The target is a bacterial histidine triad nucleotide-binding protein, and the binder is a 68-residue minibinder. The site poses a mixed chemical problem. Its centre is greasy, with I8, I12, F31, I34 and L43 of the target close together, but acidic residues surround it: D6, E16, E20 and E35. Loops add P18, A19 and exposed backbone. A binder needs a hydrophobic core contact, positive charge at the rim, and polar side chains that can satisfy the loop backbone.

Target sequence: MAGSNDNIFMQIINREIPAEIVYENDTVLAFKDIEPKAPIHILIVPKRCIQDVSSCQDDDGHVLGQLILAARDLAKKFEIKEGLRLVINEGKDGGQTVAHLHVHLLAGRSFDWPPG

Starting binder sequence: SAEEFIQEQKLAIKWFLGYYPNQFKKILNSPKGTIAQLAALLKEYKKEKKKFMKRMKKKLKKFLKQQQ

Backbone model:
Amino acid sequence: MAGSNDNIFMQIINREIPAEIVYENDTVLAFKDIEPKAPIHILIVPKRCIQDVSSCQDDDGHVLGQLILAARDLAKKFEIKEGLRLVINEGKDGGQTVAHLHVHLLAGRSFDWPPG
Amino acid sequence: SAEEFIQEQKLAIKWFLGYYPNQFKKILNSPKGTIAQLAALLKEYKKEKKKFMKRMKKKLKKFLKQQQ
Repeated sequence: MAGSNDNIFMQIINREIPAEIVYENDTVLAFKDIEPKAPIHILIVPKRCIQDVSSCQDDDGHVLGQLILAARDLAKKFEIKEGLRLVINEGKDGGQTVAHLHVHLLAGRSFDWPPG
Repeated sequence: SAEEFIQEQKLAIKWFLGYYPNQFKKILNSPKGTIAQLAALLKEYKKEKKKFMKRMKKKLKKFLKQQQ
């Protein structure tokens, strides 16, 4: 079954559900999390529905790179000077709740090690 | 599956209901916030809520039809 790309992040991409969008190009969209876990908590998503890292194809490298470069550009935009953490959750044990690849950009406080 | 459909609707509702309180707080906490901005946001919320509920009803109808 070719899935309907009807997950919540696709709905935000298609402007069906509002979000505070902070970055956009042809490949990616970034918006603020509605329940932030840090002073800066931004979700960066590919506009094409890719479920997770494990389901990426060999030719998805450009899209993956654009996610990380968007994080760099957002760090400049939000004047993040003391560091940031990028997190990709995958699967149940990783805490993934939306089946659409997303990078968490977390900043504005100290983050402990280990991560969880 | 029914479980997946329900989970997707729960997430969509959570996002929709989380967004507007955050936007109202931004106006209320801003030194530049105005009553006109609050009124405009309330008008936007009412309009978007109607559209959201209409889309949810359509998706539910389609899902139930496919289960038959």

In the starting design, helix 1 of the binder does most of the work. W15 fills the greasy centre, F16, Y19 and Y20 lie against P18, K14 pairs with E35, and N22 hydrogen-bonds to the backbone of I34. Helix 2 adds F52 against I17, R55 at E16 and K59 at D6. Every structure here is a computed model and every verdict on binding is inferred from such models; nothing has been measured.

Mutant 1: G18M

Relative to the best design so far, here the starting design, G18M makes the predicted interaction with the target much weaker. G18 is on helix 1 of the binder, where it only grazes the target's I34. With methionine there, the modelled complex is no longer placed with any confidence, so there are no new contacts to read. A plausible reason is size: glycine has no side chain, and methionine's long one may not fit so near the target. The starting design is kept.

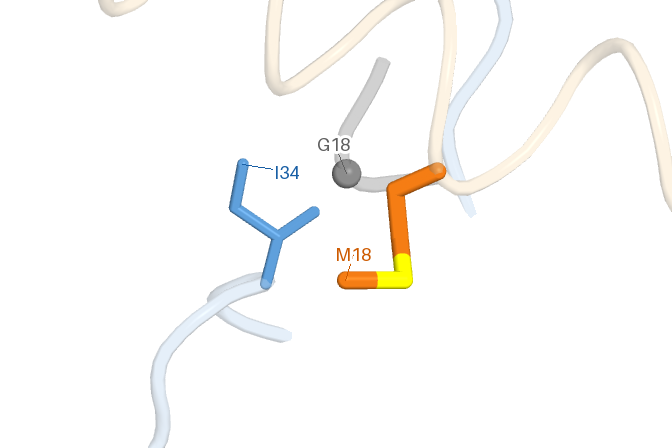
G18M in close-up beside I34 of the target, with the old side chain in gray, the new one in orange and the target in blue. These views use one predicted model apiece and draw its polar contacts as dashes; the discussion ignores those that don't recur across predictions.

Mutant 2: Y20F

For Y20F and predicted binding to the target, the direction is none: it is about level with the best design so far. Y20, on helix 1 of the binder, rests against the target's P18, and F20 does the same. The mutation removes only the hydroxyl, which makes no recorded contact with the target. Elsewhere, binder K51 picks up a hydrogen bond to the backbone of target R15, without a visible benefit. The aromatic ring probably matters more here than the hydroxyl. The mutation is not carried forward.

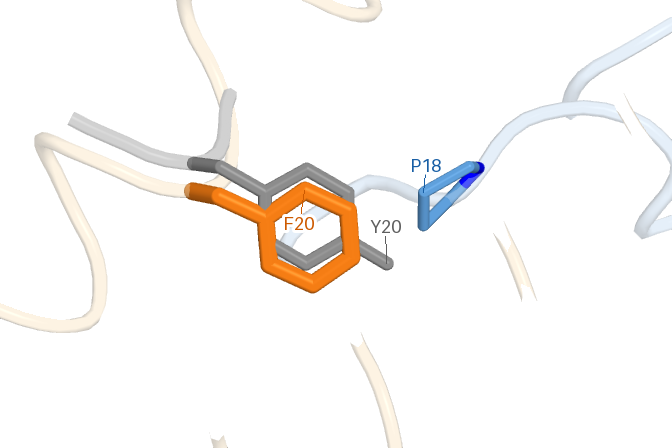
Y20F in close-up against P18 of the target.

Mutant 3: E8N

If the binder is given E8N, it will likely bind the target better. E8 is on helix 1, and its negative charge sits close to the target's D6, also negative. N8 is neutral; its side chain hydrogen-bonds to the backbone of G3 and touches N7. Binder K59 also gains a salt bridge with target E16. Relief of the repulsion at D6 is a likely contributor, alongside the new polar contact. E8N becomes part of the best design so far.

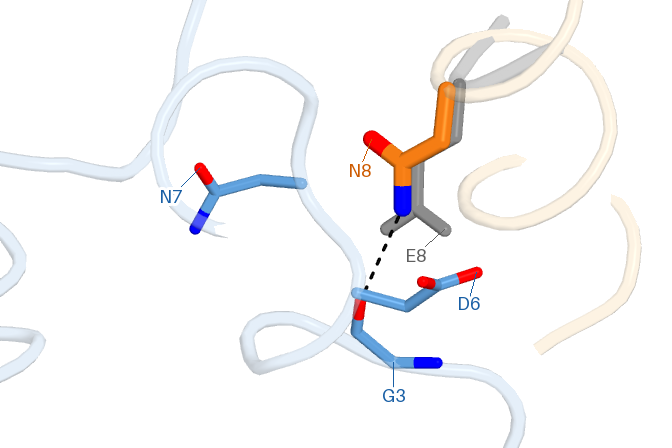
E8N in close-up, with G3, D6 and N7 of the target.

Mutant 4: E4P, L11E, N22E and Q23L

The combination of E4P, L11E, N22E and Q23L is predicted to place below the best design so far. All four positions are on helix 1 of the binder. N22 gives up its hydrogen bond to the backbone of I34, and E22 only brushes that residue. Q23 gives up its hydrogen bond to E20, and L23 has no lasting contact. E11 still lies against I8, as L11 did, while P4 keeps little more than a touch on G3. N8 now reaches D6. The two lost hydrogen bonds probably hurt, but the mutations came together and none can be blamed alone. The best design so far stands.

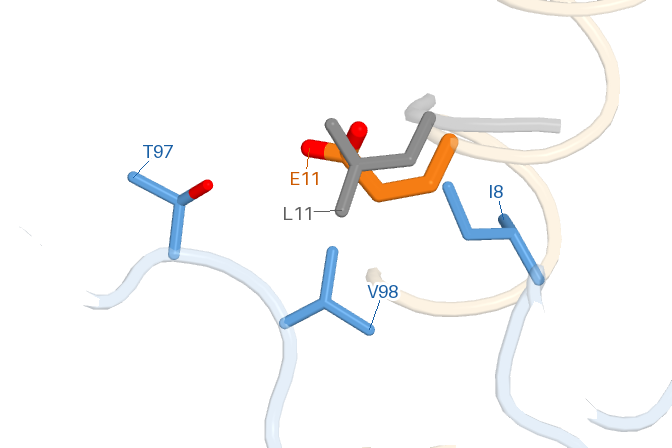
L11E in close-up, with I8, T97 and V98 of the target.

Mutant 5: K26G

Relative to the best design so far, K26G makes the modelled interaction with the target neither clearly stronger nor clearly weaker. K26, on helix 1 of the binder, forms a salt bridge with the target's E20 but also sits near K32, another positive charge. G26 has no side chain to reach either. The lost attraction and the relieved repulsion may roughly cancel. The lysine stays.

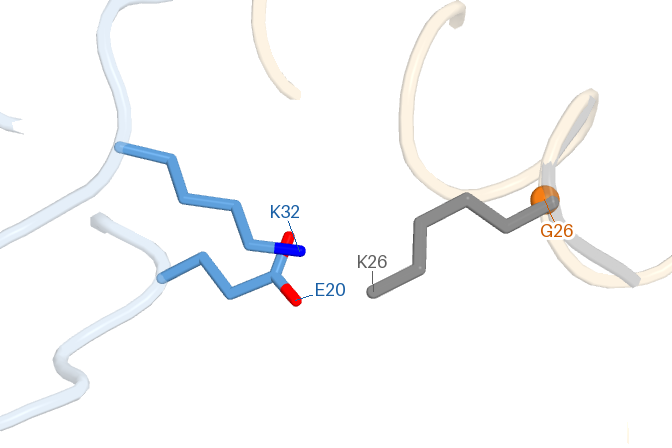
K26G in close-up, with E20 and K32 of the target.

Mutant 6: F5Y

For F5Y and predicted binding to the target, the direction is downward, and by a large margin. F5 is on helix 1 of the binder but has no lasting contact with the target, and neither does Y5. The one recorded loss is elsewhere: binder Y19 no longer touches target E20. That seems too small to account for the fall, so the contacts leave it unexplained. F5 is kept.

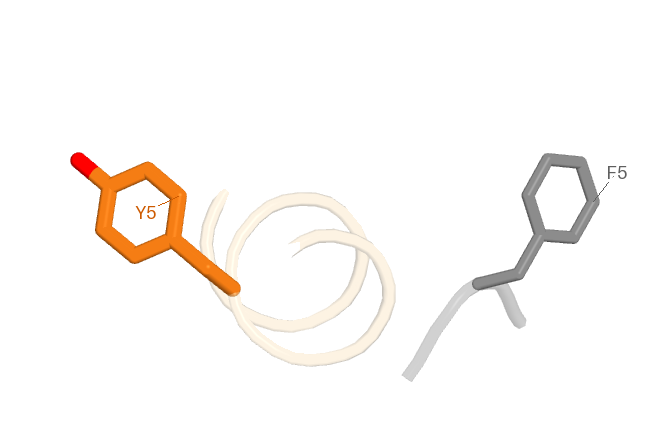
F5Y in close-up, the old binder laid onto the new pose, with no target residue close enough to be drawn.

Mutant 7: R55H

If the binder is given R55H, it will likely bind the target no differently. R55 is on helix 2, where its side chain hydrogen-bonds to the backbone of target E16 and lies against that residue. H55 still lies against E16 but hydrogen-bonds to Q11 instead. Around it, K59 gains contact with Q11 and loses its salt bridge with E16, and W15 loses A19. The new polar contact may make up for the old one. The arginine stays.

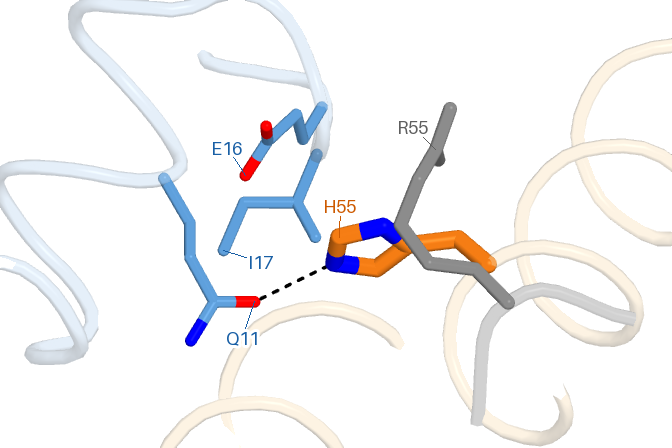
R55H in close-up, with Q11, E16 and I17 of the target.

Mutant 8: L11F

The prediction places L11F level with the best design so far. L11, on helix 1 of the binder, sits against the target's I8. F11 is larger and reaches T97 and V98 as well, while binder F16 gains contact with I17. More hydrophobic contact might be expected to help, yet no gain appears, and the contacts do not show why. The leucine stays.

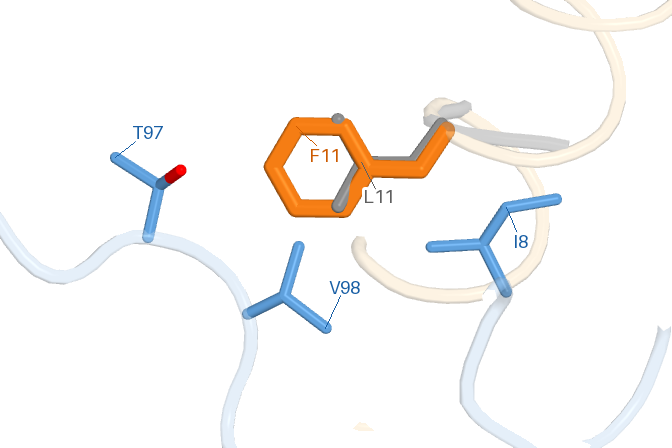
L11F in close-up, with I8, T97 and V98 of the target.

Mutant 9: R55E

Relative to the best design so far, R55E makes the predicted interaction with the target weaker. This is the same helix 2 position that tolerates histidine. Glutamate loses both the hydrogen bond to the backbone of E16 and the contact with that residue, and nothing lasting replaces them. Binder K51 gains a hydrogen bond to the backbone of R15, which does not rescue the design. A negative side chain facing the target's negative E16 is probably repelled. R55 is kept.

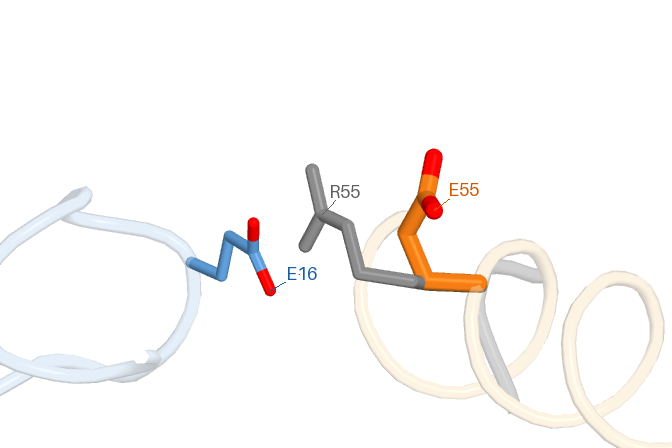
R55E in close-up beside E16 of the target.

Mutant 10: P21R

For P21R and predicted binding to the target, the direction is upward. P21 is on helix 1 of the binder and has no lasting contact with the target. R21 is long and polar, and its side chain hydrogen-bonds to the backbone of I34. W15 loses contact with I8 and A19 in the same model, so the change has a cost. The new hydrogen bond likely outweighs it. P21R joins E8N in the best design so far.

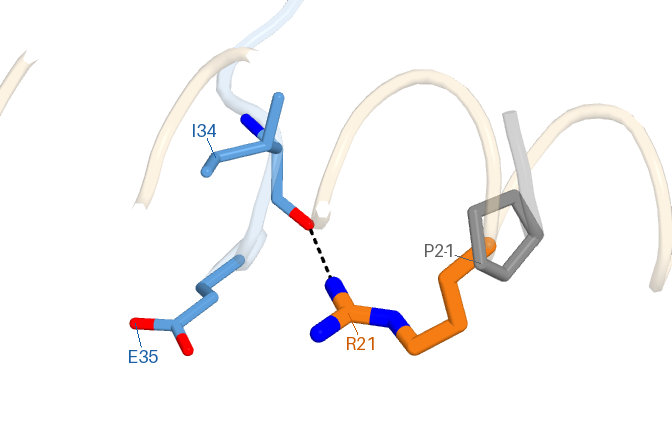
P21R in close-up, with I34 and E35 of the target.

Mutant 11: E4D, K14Q, Y19R and R21F

If the binder is given E4D, K14Q, Y19R and R21F together, it will likely bind the target much worse. All four are on helix 1. Q14 is neutral, so the salt bridge between K14 and target E35 is gone, leaving a slight touch on I34. F21 cannot make the side-chain hydrogen bond that R21 makes to the backbone of I34. R19 still covers P18, A19 and E20, as Y19 does, and D4 loses a faint contact with S4. W15 also loses a hydrogen bond to the backbone of P18. The lost polar and charged contacts probably contribute, though the shares cannot be separated. None of the four is kept.

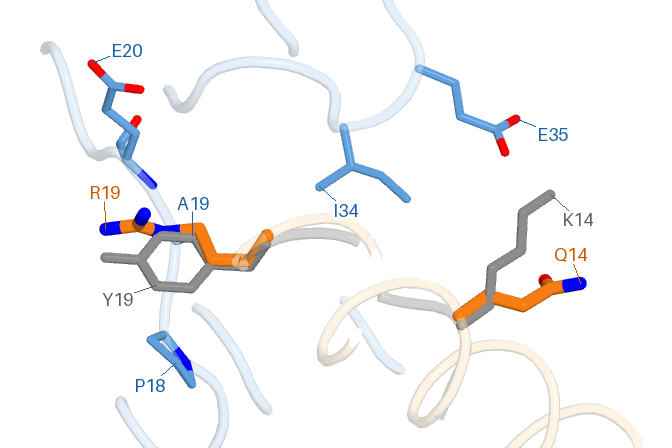
Y19R and K14Q in close-up, with P18, A19, E20, I34 and E35 of the target.

Mutant 12: Y20W, N22Y, R55Q and K59N

The combination of Y20W, N22Y, R55Q and K59N is predicted to fall far below the best design so far. The first two are on helix 1 of the binder, the others on helix 2. K59 bridges D6 and E16 and hydrogen-bonds to Q11; N59, shorter and uncharged, only grazes Q11. Q55 still lies against E16 but loses the hydrogen bond to its backbone. Y22 loses the one to the backbone of I34, as does the unchanged R21, and W20 has a looser hold on P18 than Y20. Loss of positive charge beside D6 and E16 is a likely part of the damage, but no single mutation is isolated. The best design so far stands.

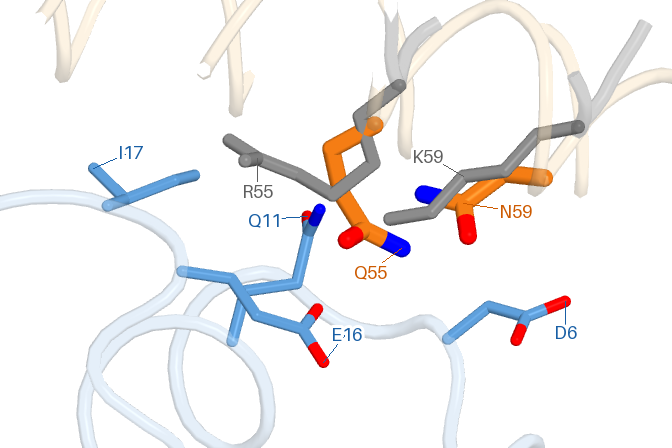
K59N and R55Q in close-up, with D6, Q11, E16 and I17 of the target.

Mutant 13: Q7R, L11D, Y45F and K46L

Relative to the best design so far, Q7R, L11D, Y45F and K46L together make the predicted interaction with the target stronger. Positions 7 and 11 are on helix 1 of the binder, 45 and 46 on helix 2. Only position 11 has lasting contact with the target, and D11 lies against I8 just as L11 does. The other three touch nothing lasting before or after, and K59 even loses its hydrogen bond to Q11. The contacts do not explain the gain, and no one mutation can claim it. All four are carried forward.

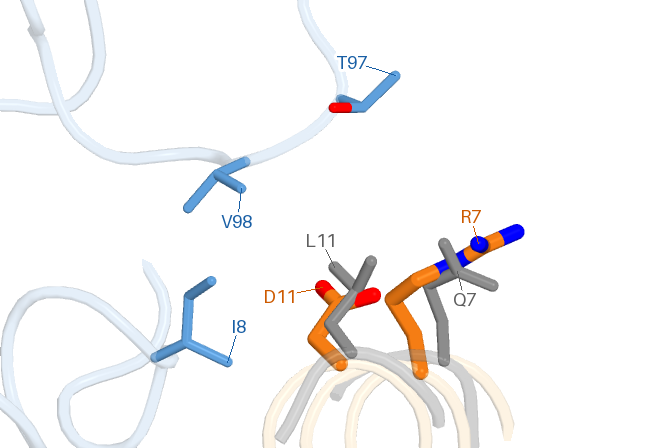
L11D and Q7R in close-up, with I8, T97 and V98 of the target.

Mutant 14: E4D

For E4D and predicted binding to the target, the direction is none. E4, near the start of helix 1 of the binder, now hydrogen-bonds to the backbone of target S4 and lies against it. D4 keeps the negative charge but is shorter, and has no lasting contact. This edge contact probably adds little. The glutamate stays.

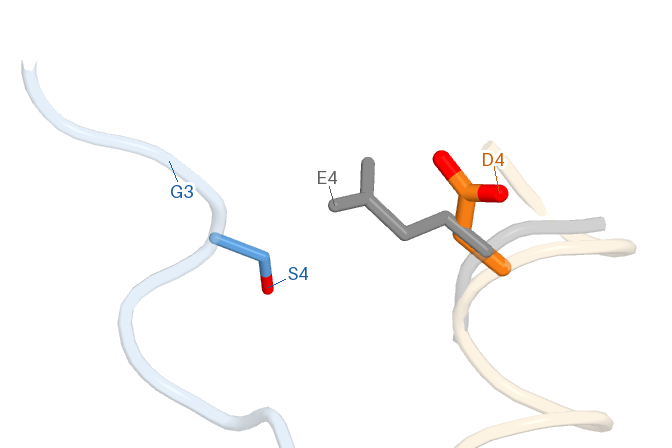
E4D in close-up, with G3 and S4 of the target.

Mutant 15: Q23M

If the binder is given Q23M, it will likely bind the target no differently. Q23, on helix 1, only grazes the target's E20 in this design. M23 rests against it more fully, but methionine offers an acidic residue neither charge nor a strong polar partner, which may be why the added contact brings no gain. The glutamine stays.

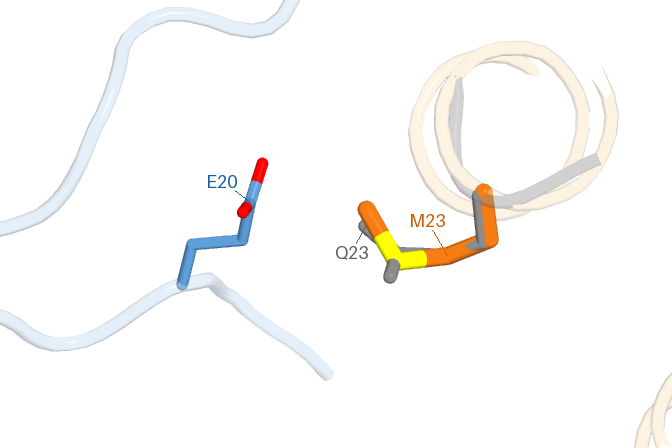
Q23M in close-up beside E20 of the target.

Mutant 16: N8L, D11L, R21K and K59R

The prediction places N8L, D11L, R21K and K59R together below the best design so far. The first three are on helix 1 of the binder, the last on helix 2. K21 keeps the positive charge but loses both R21's hydrogen bond to the backbone of I34 and its salt bridge with E35. R59 keeps the salt bridges with D6 and E16 and adds contact with Q11. L11 still meets I8, while L8 only brushes I8 and no longer reaches D6, N7 or Q11. R7 gains a hydrogen bond to the backbone of T97. The loss at position 21 is a likely cause, though the mutations are not separated. None is kept.

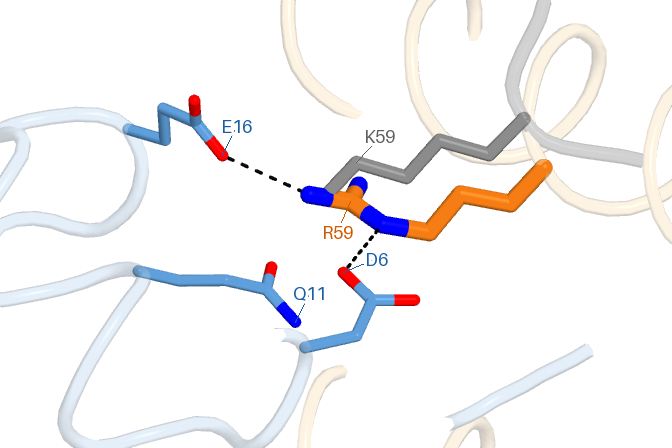
K59R in close-up, with D6, Q11 and E16 of the target.

The best design overall is therefore the starting binder with E8N, P21R, Q7R, L11D, Y45F and K46L. It is predicted to bind far better than the start, in a confidently modelled complex.

Final binder sequence: SAEEFIRNQKDAIKWFLGYYRNQFKKILNSPKGTIAQLAALLKEFLKEKKKFMKRMKKKLKKFLKQQQ

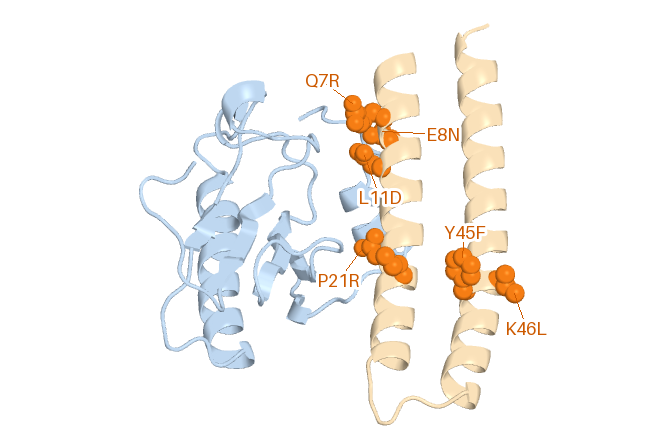
The whole final complex, with the target in pale blue, the binder in pale orange and the side chains that differ from the start as orange spheres.

What this target wants, as far as the predictions show, is a hydrophobic centre held in place by a polar and positive rim. W15 fills the centre, against I8, I12, I17, F31, I34 and L43; it is never mutated, so its importance is read from contacts alone. Beside it, F16, Y19 and Y20 cover P18, and at position 20 phenylalanine serves as well as tyrosine. F52 covers I17 from helix 2.

Around that centre, the predictions favor positive side chains facing the target's acids: K14 at E35, and K59 between D6 and E16. Position 21 favors arginine, which reaches both the I34 backbone and E35; designs that replace it with phenylalanine or lysine do worse, though always alongside other mutations. N22 also holds the I34 backbone, and both designs that lose it fall, again in combinations. Position 55 accepts arginine or histidine but not glutamate. Position 8 favors neutral asparagine over glutamate next to D6.

Some contacts look expendable when changed singly: K26 to glycine, E4 to aspartate and Q23 to methionine make little difference. Position 11 tolerates leucine, phenylalanine or, in company, aspartate, so added grease there is no clear route to improvement. The predictions advise against bulk at G18, negative charge facing D6 or E16, and changing F5, even though the contacts do not reveal what F5 does.